Student: The target is region 4 of sigma-70 from Oscillospiraceae: MRIEDAKMVLDYAADIQKKLRTIAAEKDLLEGDLNCLRGIEYGGMPHGSGHSDSTADIAQRAEELGSLDRLRELEVQEVVLRGDFAVIRAQIWSLKTVYTTVISELWLYGHSSEETAHKIGYSVSHTKRIKAEALVRLAESLDDMPQAEEIRARAYNARK

The starting design is a 64-residue minibinder: SSKYTDDELDKITRKGVLELMEKGAKPAGPSDEEMDAIWEELIAPYSEDDKNVIRKLYEDFAGN

Folding the sequences together gives this model.
């Protein structure tokens, strides 16, 4: 609704790729841990009596369940983040080309107003006025998405 | 002191930004002085307190 909300949603979208890289790294670690645990169970030759200690087996199963539960949580987060980014990007892309360019340069590519002005061939002051108009248009477009309230809430929580 | 809520001032500012860009459109591009003059004319009807809120909101929109 307000420009403050549109900027908050853009800041959220700007961080999604970093968040997805962090999630991928944690998933790799958890998958490695699970492969190690499963490798011990499957790659071990029978070694004699006492091999299946019920206390150790319970602890190992609990660790596996914890890691699997965390992987499930990370996969849910990843789906939500990818969905949010796709929807937000679609709203940015629906704008006139100059607005899409300015918003993408400033938020998605992290360029300064000076760098953006140089790329589009306008003064810095004019580029900032284009930014203001683009944010007005984007705020309207973001309110029209079915996911507006959910994305606004996630963006708000991500800033805190 | 203000006749307008925060939400109404946000809407006034958004409309003002759109009118500024429409009125300031030129093939060679507007000067900063021309754009500033258009802006001050658009906000002229408001009280000085409301003008200050509108200017702050515009800076939030365009600022950095």
């Amino acid at each position: 609704m307000r420009i403050e909300d549109a900027k908050m949603v853009l800041d959220y979208a700007a961080d999604i790729q970093k968040k997805l890289r962090t999630i991928a790294a944690e998933k790799d670690l958890l998958e490695g841990d699970l492969n190690c645990l499963r490798g011990i169970e499957y790659g071990g030759m029978p070694h004699g009596s006492g091999h299946s200690d019920s206390t150790a087996d319970i602890a190992q199963r609990a660790e596996e369940l914890g890691s699997l539960d965390r992987l499930r949580e990370l996969e849910v987060q990843e789906v939500v983040l990818r969905g949010d980014f796709a929807v937000i990007r679609a709203q940015i892309w629906s704008l006139k080309t100059v607005y899409t360019t300015v918003i993408s340069e400033l938020w998605l590519y992290g360029h300064s107003s000076e760098e953006t002005a140089h790329k589009i061939g306008y003064s810095v002051s004019h580029t900032k006025r284009i930014k203001a108009e683009a944010l007005v248009r984007l705020a309207e477009s973001l309110d029209d998405m079915p996911q507006a309230e959910e994305i606004r809430a996630r963006a708000y929580n991500a800033r805190k | 002191s203000s006749k307008y809520t925060d939400d109404e001032l946000d809407k006034i500012t958004r409309k003002g930004v759109l009118e500024l860009m429409e009125k300031g459109a030129k093939p060679a591009g507007p000067s900063d002085e021309e754009m500033d003059a258009i802006w001050e004319e658009l906000i002229a009807p408001y009280s000085e307190d409301d003008k200050n809120v509108i200017r702050k909101l515009y800076e939030d929109f365009a600022g950095n």

Where do they meet?

Tutor: Mainly along the target's helical stretch from S125 to R137, with R2, I3 and K7 near its N terminus. The site mixes nonpolar side chains with charged ones, mostly basic. Every structure and outcome here comes from prediction, and none from measurement.

Student: Call the best design so far the parent. What does L18W do in the binder's first helix?

Tutor: L18 rests against target E133, V136 and R137. The swap is expected to hurt. The variant has no reliable pose, perhaps because tryptophan is too bulky here.

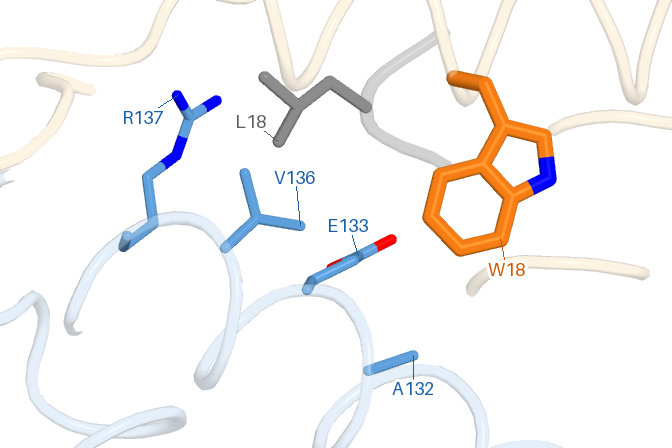
L18W beside target E133, V136 and R137, with the old side chain gray, the new one orange and target residues blue. Throughout, dashed lines are the polar contacts of just the one model drawn; a bond that most other predictions lack is treated as absent in the text.

Student: And D32G with D36S, in the second helix?

Tutor: Both aspartates form salt bridges with target R129, and D32 hydrogen-bonds to target S125. The modelled interface deteriorates, leaving the binder's placement uncertain. Lost charge pairing or a helix loosened by glycine could be responsible.

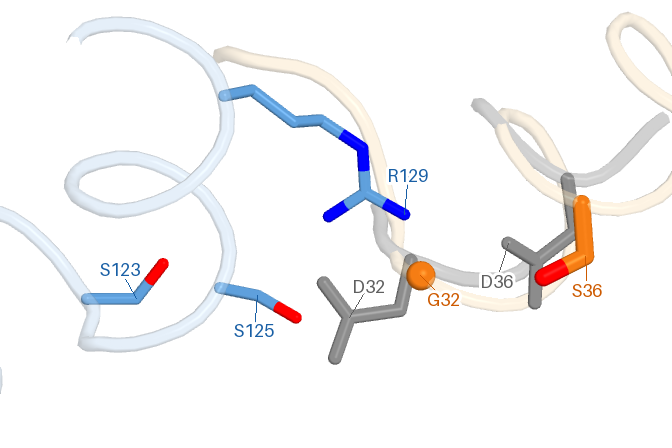
D32G and D36S near target S123, S125 and R129.

Student: What about D32N with A62Q?

Tutor: D32 holds target S125 and R129, while A62, in the binder's third helix, touches target K128. Together the swaps are expected to hurt. No clear pose emerges, and I cannot separate lost charge from added bulk.

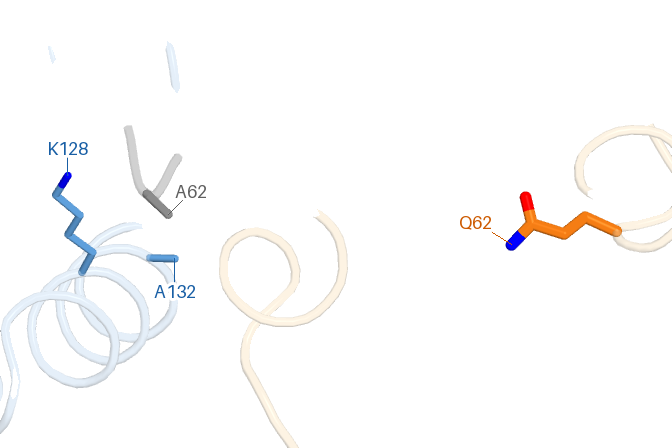
A62Q, overlaid on the parent's pose, near target K128 and A132.

Student: How does Y58R fare, also in the third helix?

Tutor: Y58 only grazes target R129 and A132. The modelled interface deteriorates, with no dependable docking. Arginine may be unwelcome beside the target's positive R129.

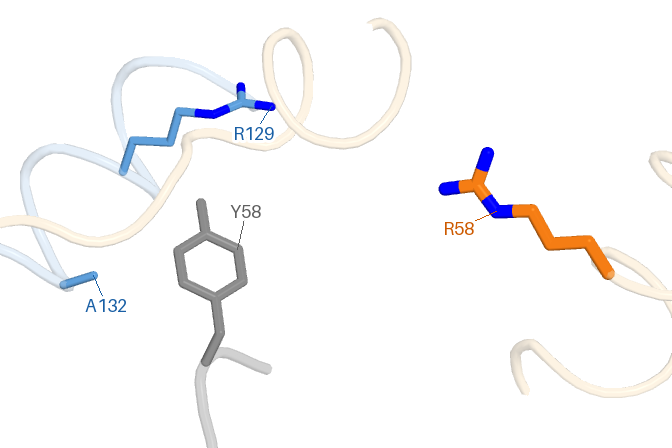
Y58R, overlaid on the parent's pose, near target R129 and A132.

Student: And an uncharged replacement, Y58M?

Tutor: Replacing the same light contact this way is also expected to hurt, and the pose is again uncertain. Charge cannot explain both results, so the ring itself may matter, possibly by supporting the binder's fold.

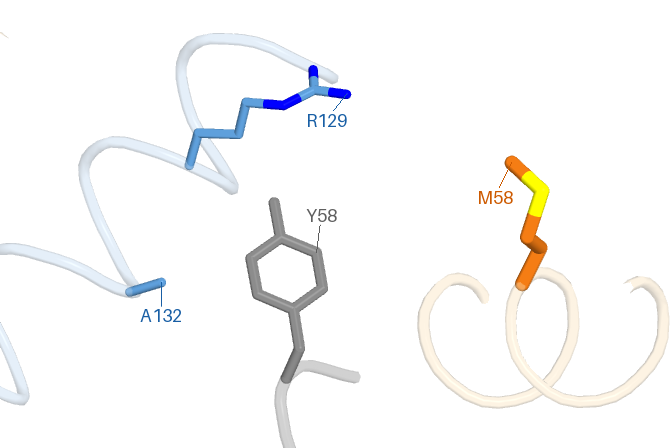
Y58M, overlaid on the parent's pose, near target R129 and A132.

Student: What happens with A62G?

Tutor: It removes the methyl group lying against target K128. The modelled interface deteriorates, and the binder finds no convincing position. Glycine probably sacrifices both packing and helix stability.

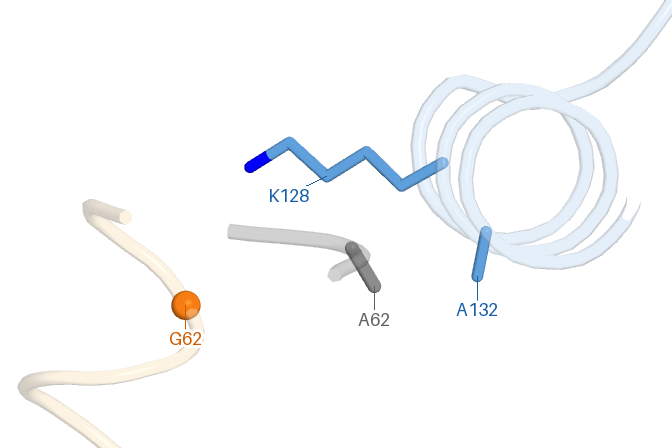
A62G, overlaid on the parent's pose, near target K128 and A132.

Student: And next door, F61M?

Tutor: F61 sits on the target's nonpolar patch of I3, A132 and V136. The modelled interface improves greatly, and this variant becomes the parent. M61 touches I3 and A132 but not V136, and binder P30 loses contact with target H126. Those losses don't explain the gain, though a flexible chain may fit more easily than a rigid ring.

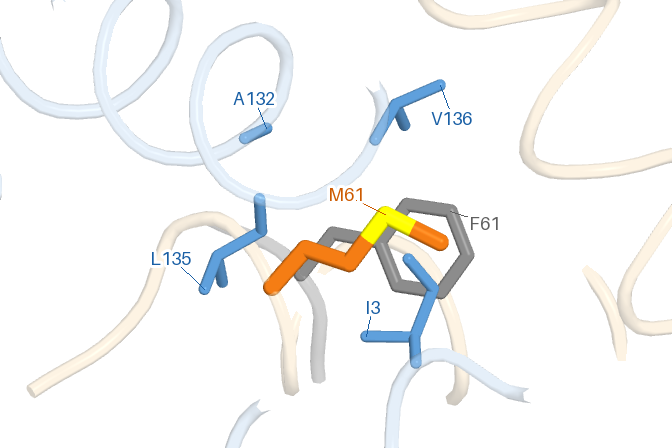
F61M among target I3, A132, L135 and V136.

Student: On that parent, what about D7Y with L18W?

Tutor: In the first helix, D7 forms a salt bridge with target R2, and L18 meets target E133, V136 and R137. The pair is expected to hurt badly, with no trustworthy pose. L18W was already unfavorable in the starting design, so D7Y's share is unknown.

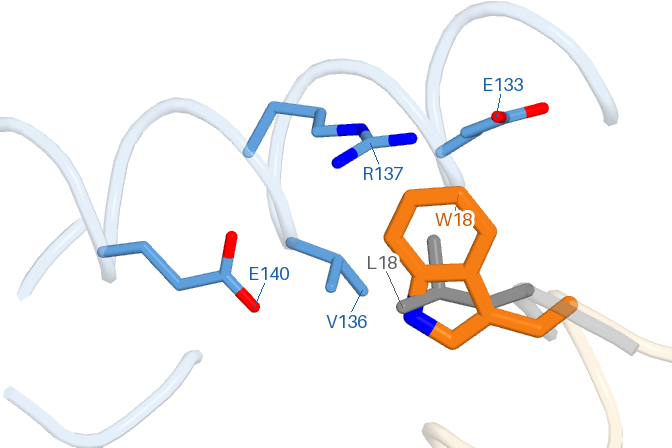
L18W near target E133, V136, R137 and E140.

Student: What does L18I do?

Tutor: It reshapes the side chain on that same patch, and the modelled interface deteriorates. Isoleucine still reaches target E133, V136 and R137, so the contacts offer no explanation. Branching close to the backbone may suit the helix less well.

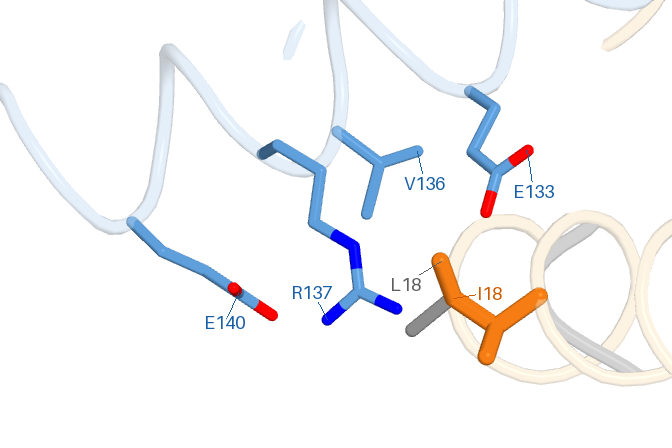
L18I near target E133, V136, R137 and E140.

Student: And D10S, in the same helix?

Tutor: D10 lies against target R2 and hydrogen-bonds to the backbone of target I3. The modelled interface deteriorates sharply, and no settled pose remains. Serine is probably too short for that bond, and it lacks a charge to complement R2.

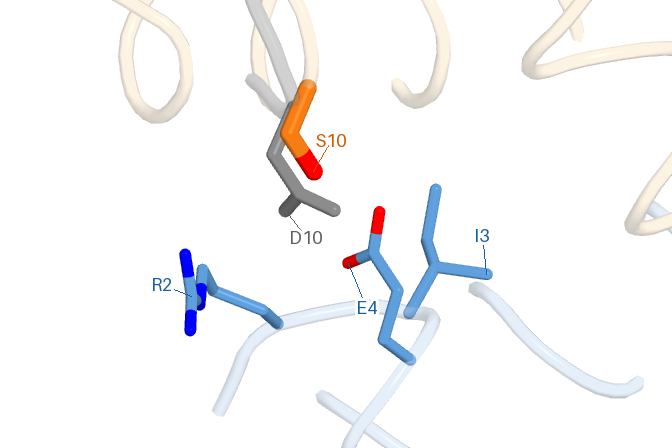
D10S beside target R2, I3 and E4.

Student: How about A62K?

Tutor: A62 still nestles against target K128. Lysine is expected to hurt a great deal, leaving the docking unresolved. Like charges may repel, but given the glycine result, the broader preference seems to be for a small, helix-friendly residue.

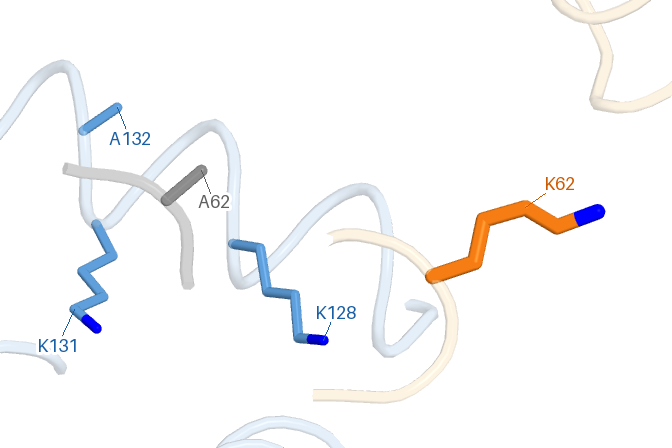
A62K, overlaid on the parent's pose, near target K128, K131 and A132.

Student: What does Y58M do now that the binder carries M61?

Tutor: Y58 still just brushes target R129 and A132. The modelled interface deteriorates severely, with no reliable placement. Such light contact hardly accounts for that, which again suggests a structural role for tyrosine.

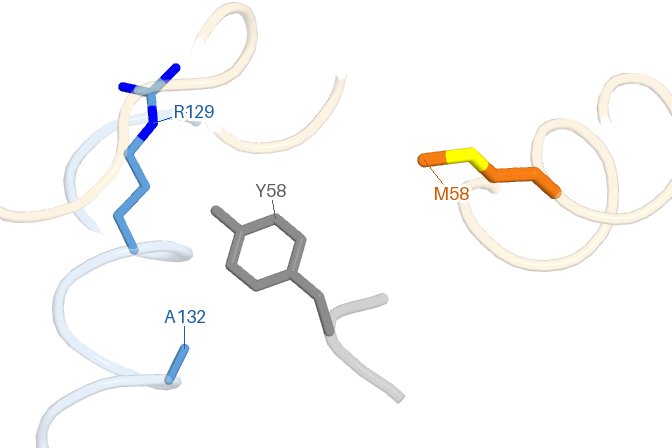
Y58M, overlaid on the M61 parent's pose, near target R129 and A132.

Student: And R14Y, in the first helix?

Tutor: R14 lies across target I3 and V136. This swap is expected to hurt substantially. The variant cannot be placed with confidence, perhaps because a stiff ring cannot follow the path of arginine's flexible chain.

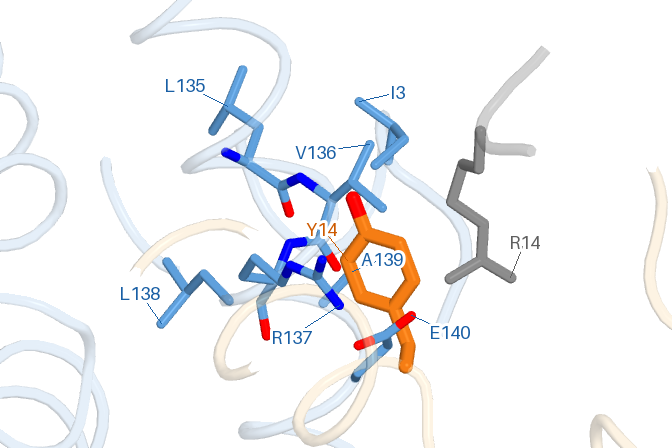
R14Y, overlaid on the parent's pose, near target I3, V136 and E140.

Student: What about R14K?

Tutor: It replaces that same arginine over target I3 and V136. The modelled interface improves markedly, making this the parent. K14 keeps both contacts and hydrogen-bonds to the backbone of target M1. Binder D10 gains packing against target I3, and binder M61 against target L135 and V136, while binder N64 loses a hydrogen bond to target S113. Lysine's smaller tip may let the surfaces settle together.

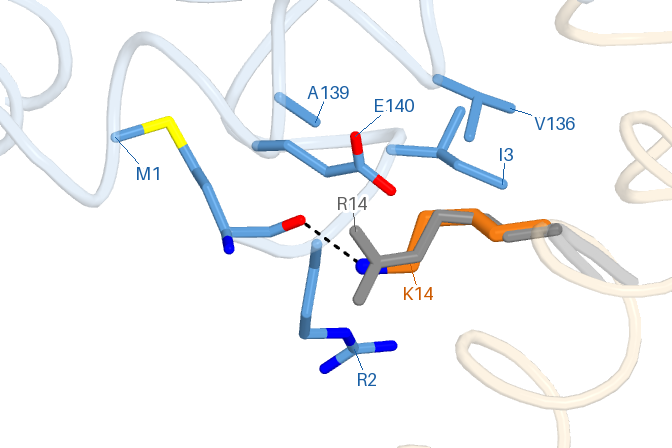
R14K near target M1, I3 and V136.

Student: What does A25G do, in the loop after the first helix?

Tutor: A25 has no steady contact with the target. The swap is expected to hurt considerably. G25 has none either, so contacts don't explain it; the loop may simply become too mobile.

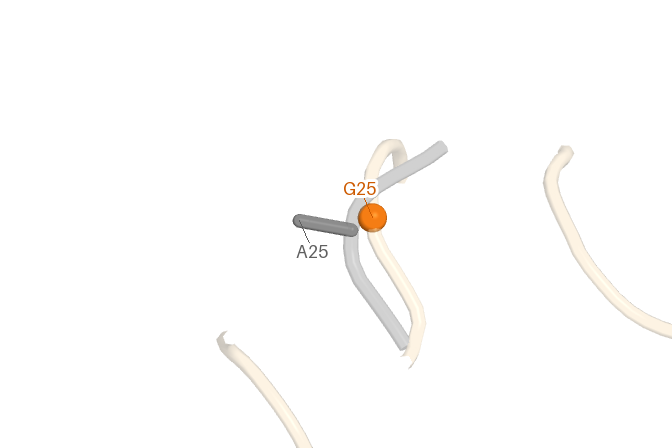
A25G, with no target residue close enough to be drawn.

Student: And A25G together with G29N?

Tutor: Neither loop position steadily touches the target in the parent. The modelled interface improves, and both swaps carry forward. N29 hydrogen-bonds to the side chain and backbone of target S123. The backbones of binder G25 and P27 bond to target H126, which binder M21 now touches too, and binder A28 meets target Y122. The packing recently gained by binder D10 and M61 is lost.

Adding G29N thus reverses the effect of A25G, perhaps by anchoring a loop that glycine lets bend. Whether it would help without G25 is unknown.

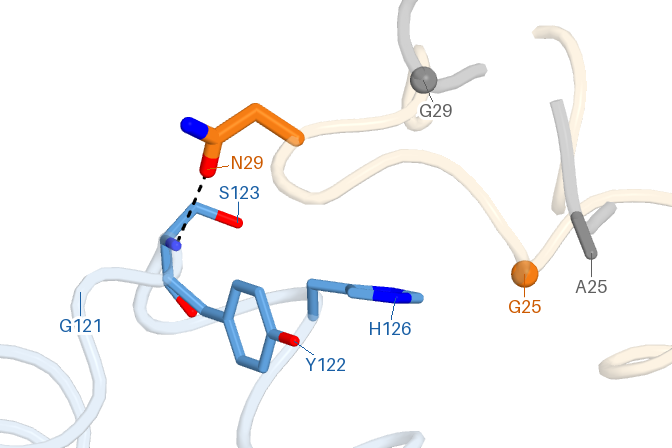
G29N and A25G near target Y122, S123 and H126, with the old binder overlaid on the new pose.

Student: How does D6E with K14W compare?

Tutor: In the first helix, D6 skims target R2, while K14 bonds to target M1 and covers I3 and V136. The pair is expected to hurt. E6 gains a salt bridge with R2, and binder N29 touches target Y122. W14 keeps I3 and V136 and adds target A139 and E140, but loses the M1 bond. That loss may outweigh the additions, though neither swap is tested alone.

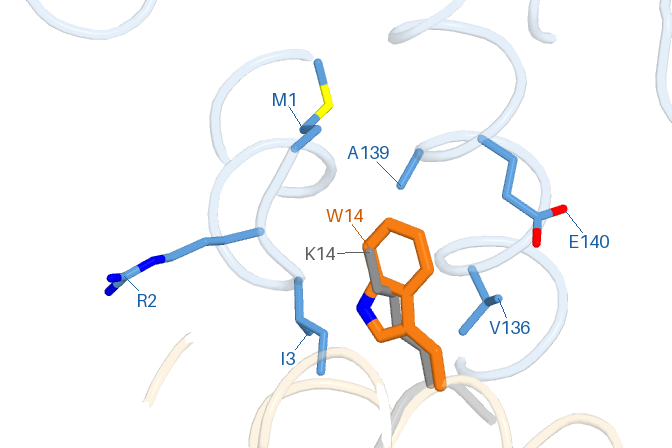
K14W near target M1, I3, V136, A139 and E140.

Student: And V17S with A62I?

Tutor: V17, in the first helix, sits against target A132, E133 and V136, and A62 against target K128. The modelled interface deteriorates steeply, with no credible pose. Serine may give up nonpolar packing, isoleucine may crowd K128, or both.

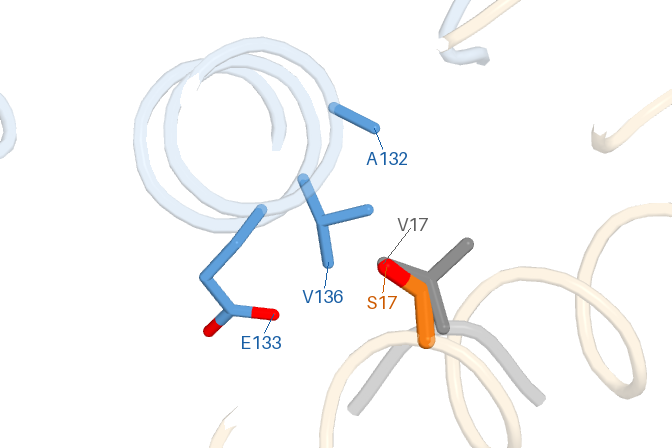
V17S beside target A132, E133 and V136.

Student: Which design comes out best overall?

Tutor: The one carrying R14K, A25G, G29N and F61M. Its modelled interface is confidently placed and greatly improved over the start. Its sequence is: SSKYTDDELDKITKKGVLELMEKGGKPANPSDEEMDAIWEELIAPYSEDDKNVIRKLYEDMAGN

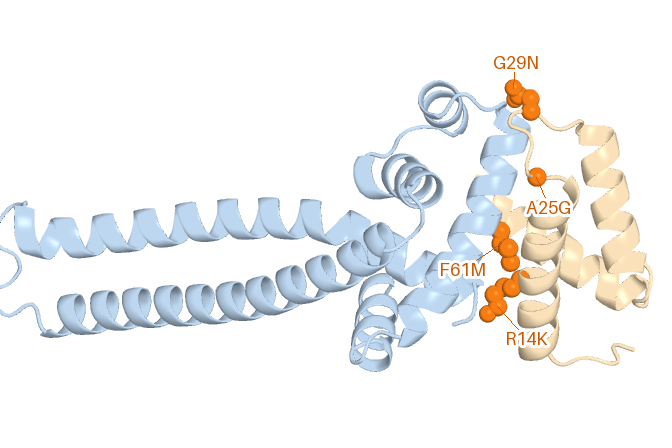
The final complex, with the target pale blue, the binder pale orange and side chains that differ from the start as orange spheres.

Student: So what does this target want from a binder?

Tutor: The predictions favor nonpolar packing without excess bulk around target I3, A132 and V136, supplied by binder V17, L18, M61 and the stem of K14. The clearest single gains come from methionine at 61 and from lysine at 14, whose tip reaches the target's M1 backbone.

Around that patch, they favor keeping acidic partners for the target's arginines: binder D7 and D10 at R2, and D32 at R129, although only D10 is tested alone. In the binder's loop, they favor N29 together with G25, giving hydrogen bonds to target S123 and H126. They also favor keeping tyrosine at 58 and a small alanine at 62.

They argue against aromatic rings at binder position 14, tryptophan or isoleucine at 18, serine at 10, glycine or lysine at 62, and G25 without N29. Extra contacts alone do not ensure better predicted binding.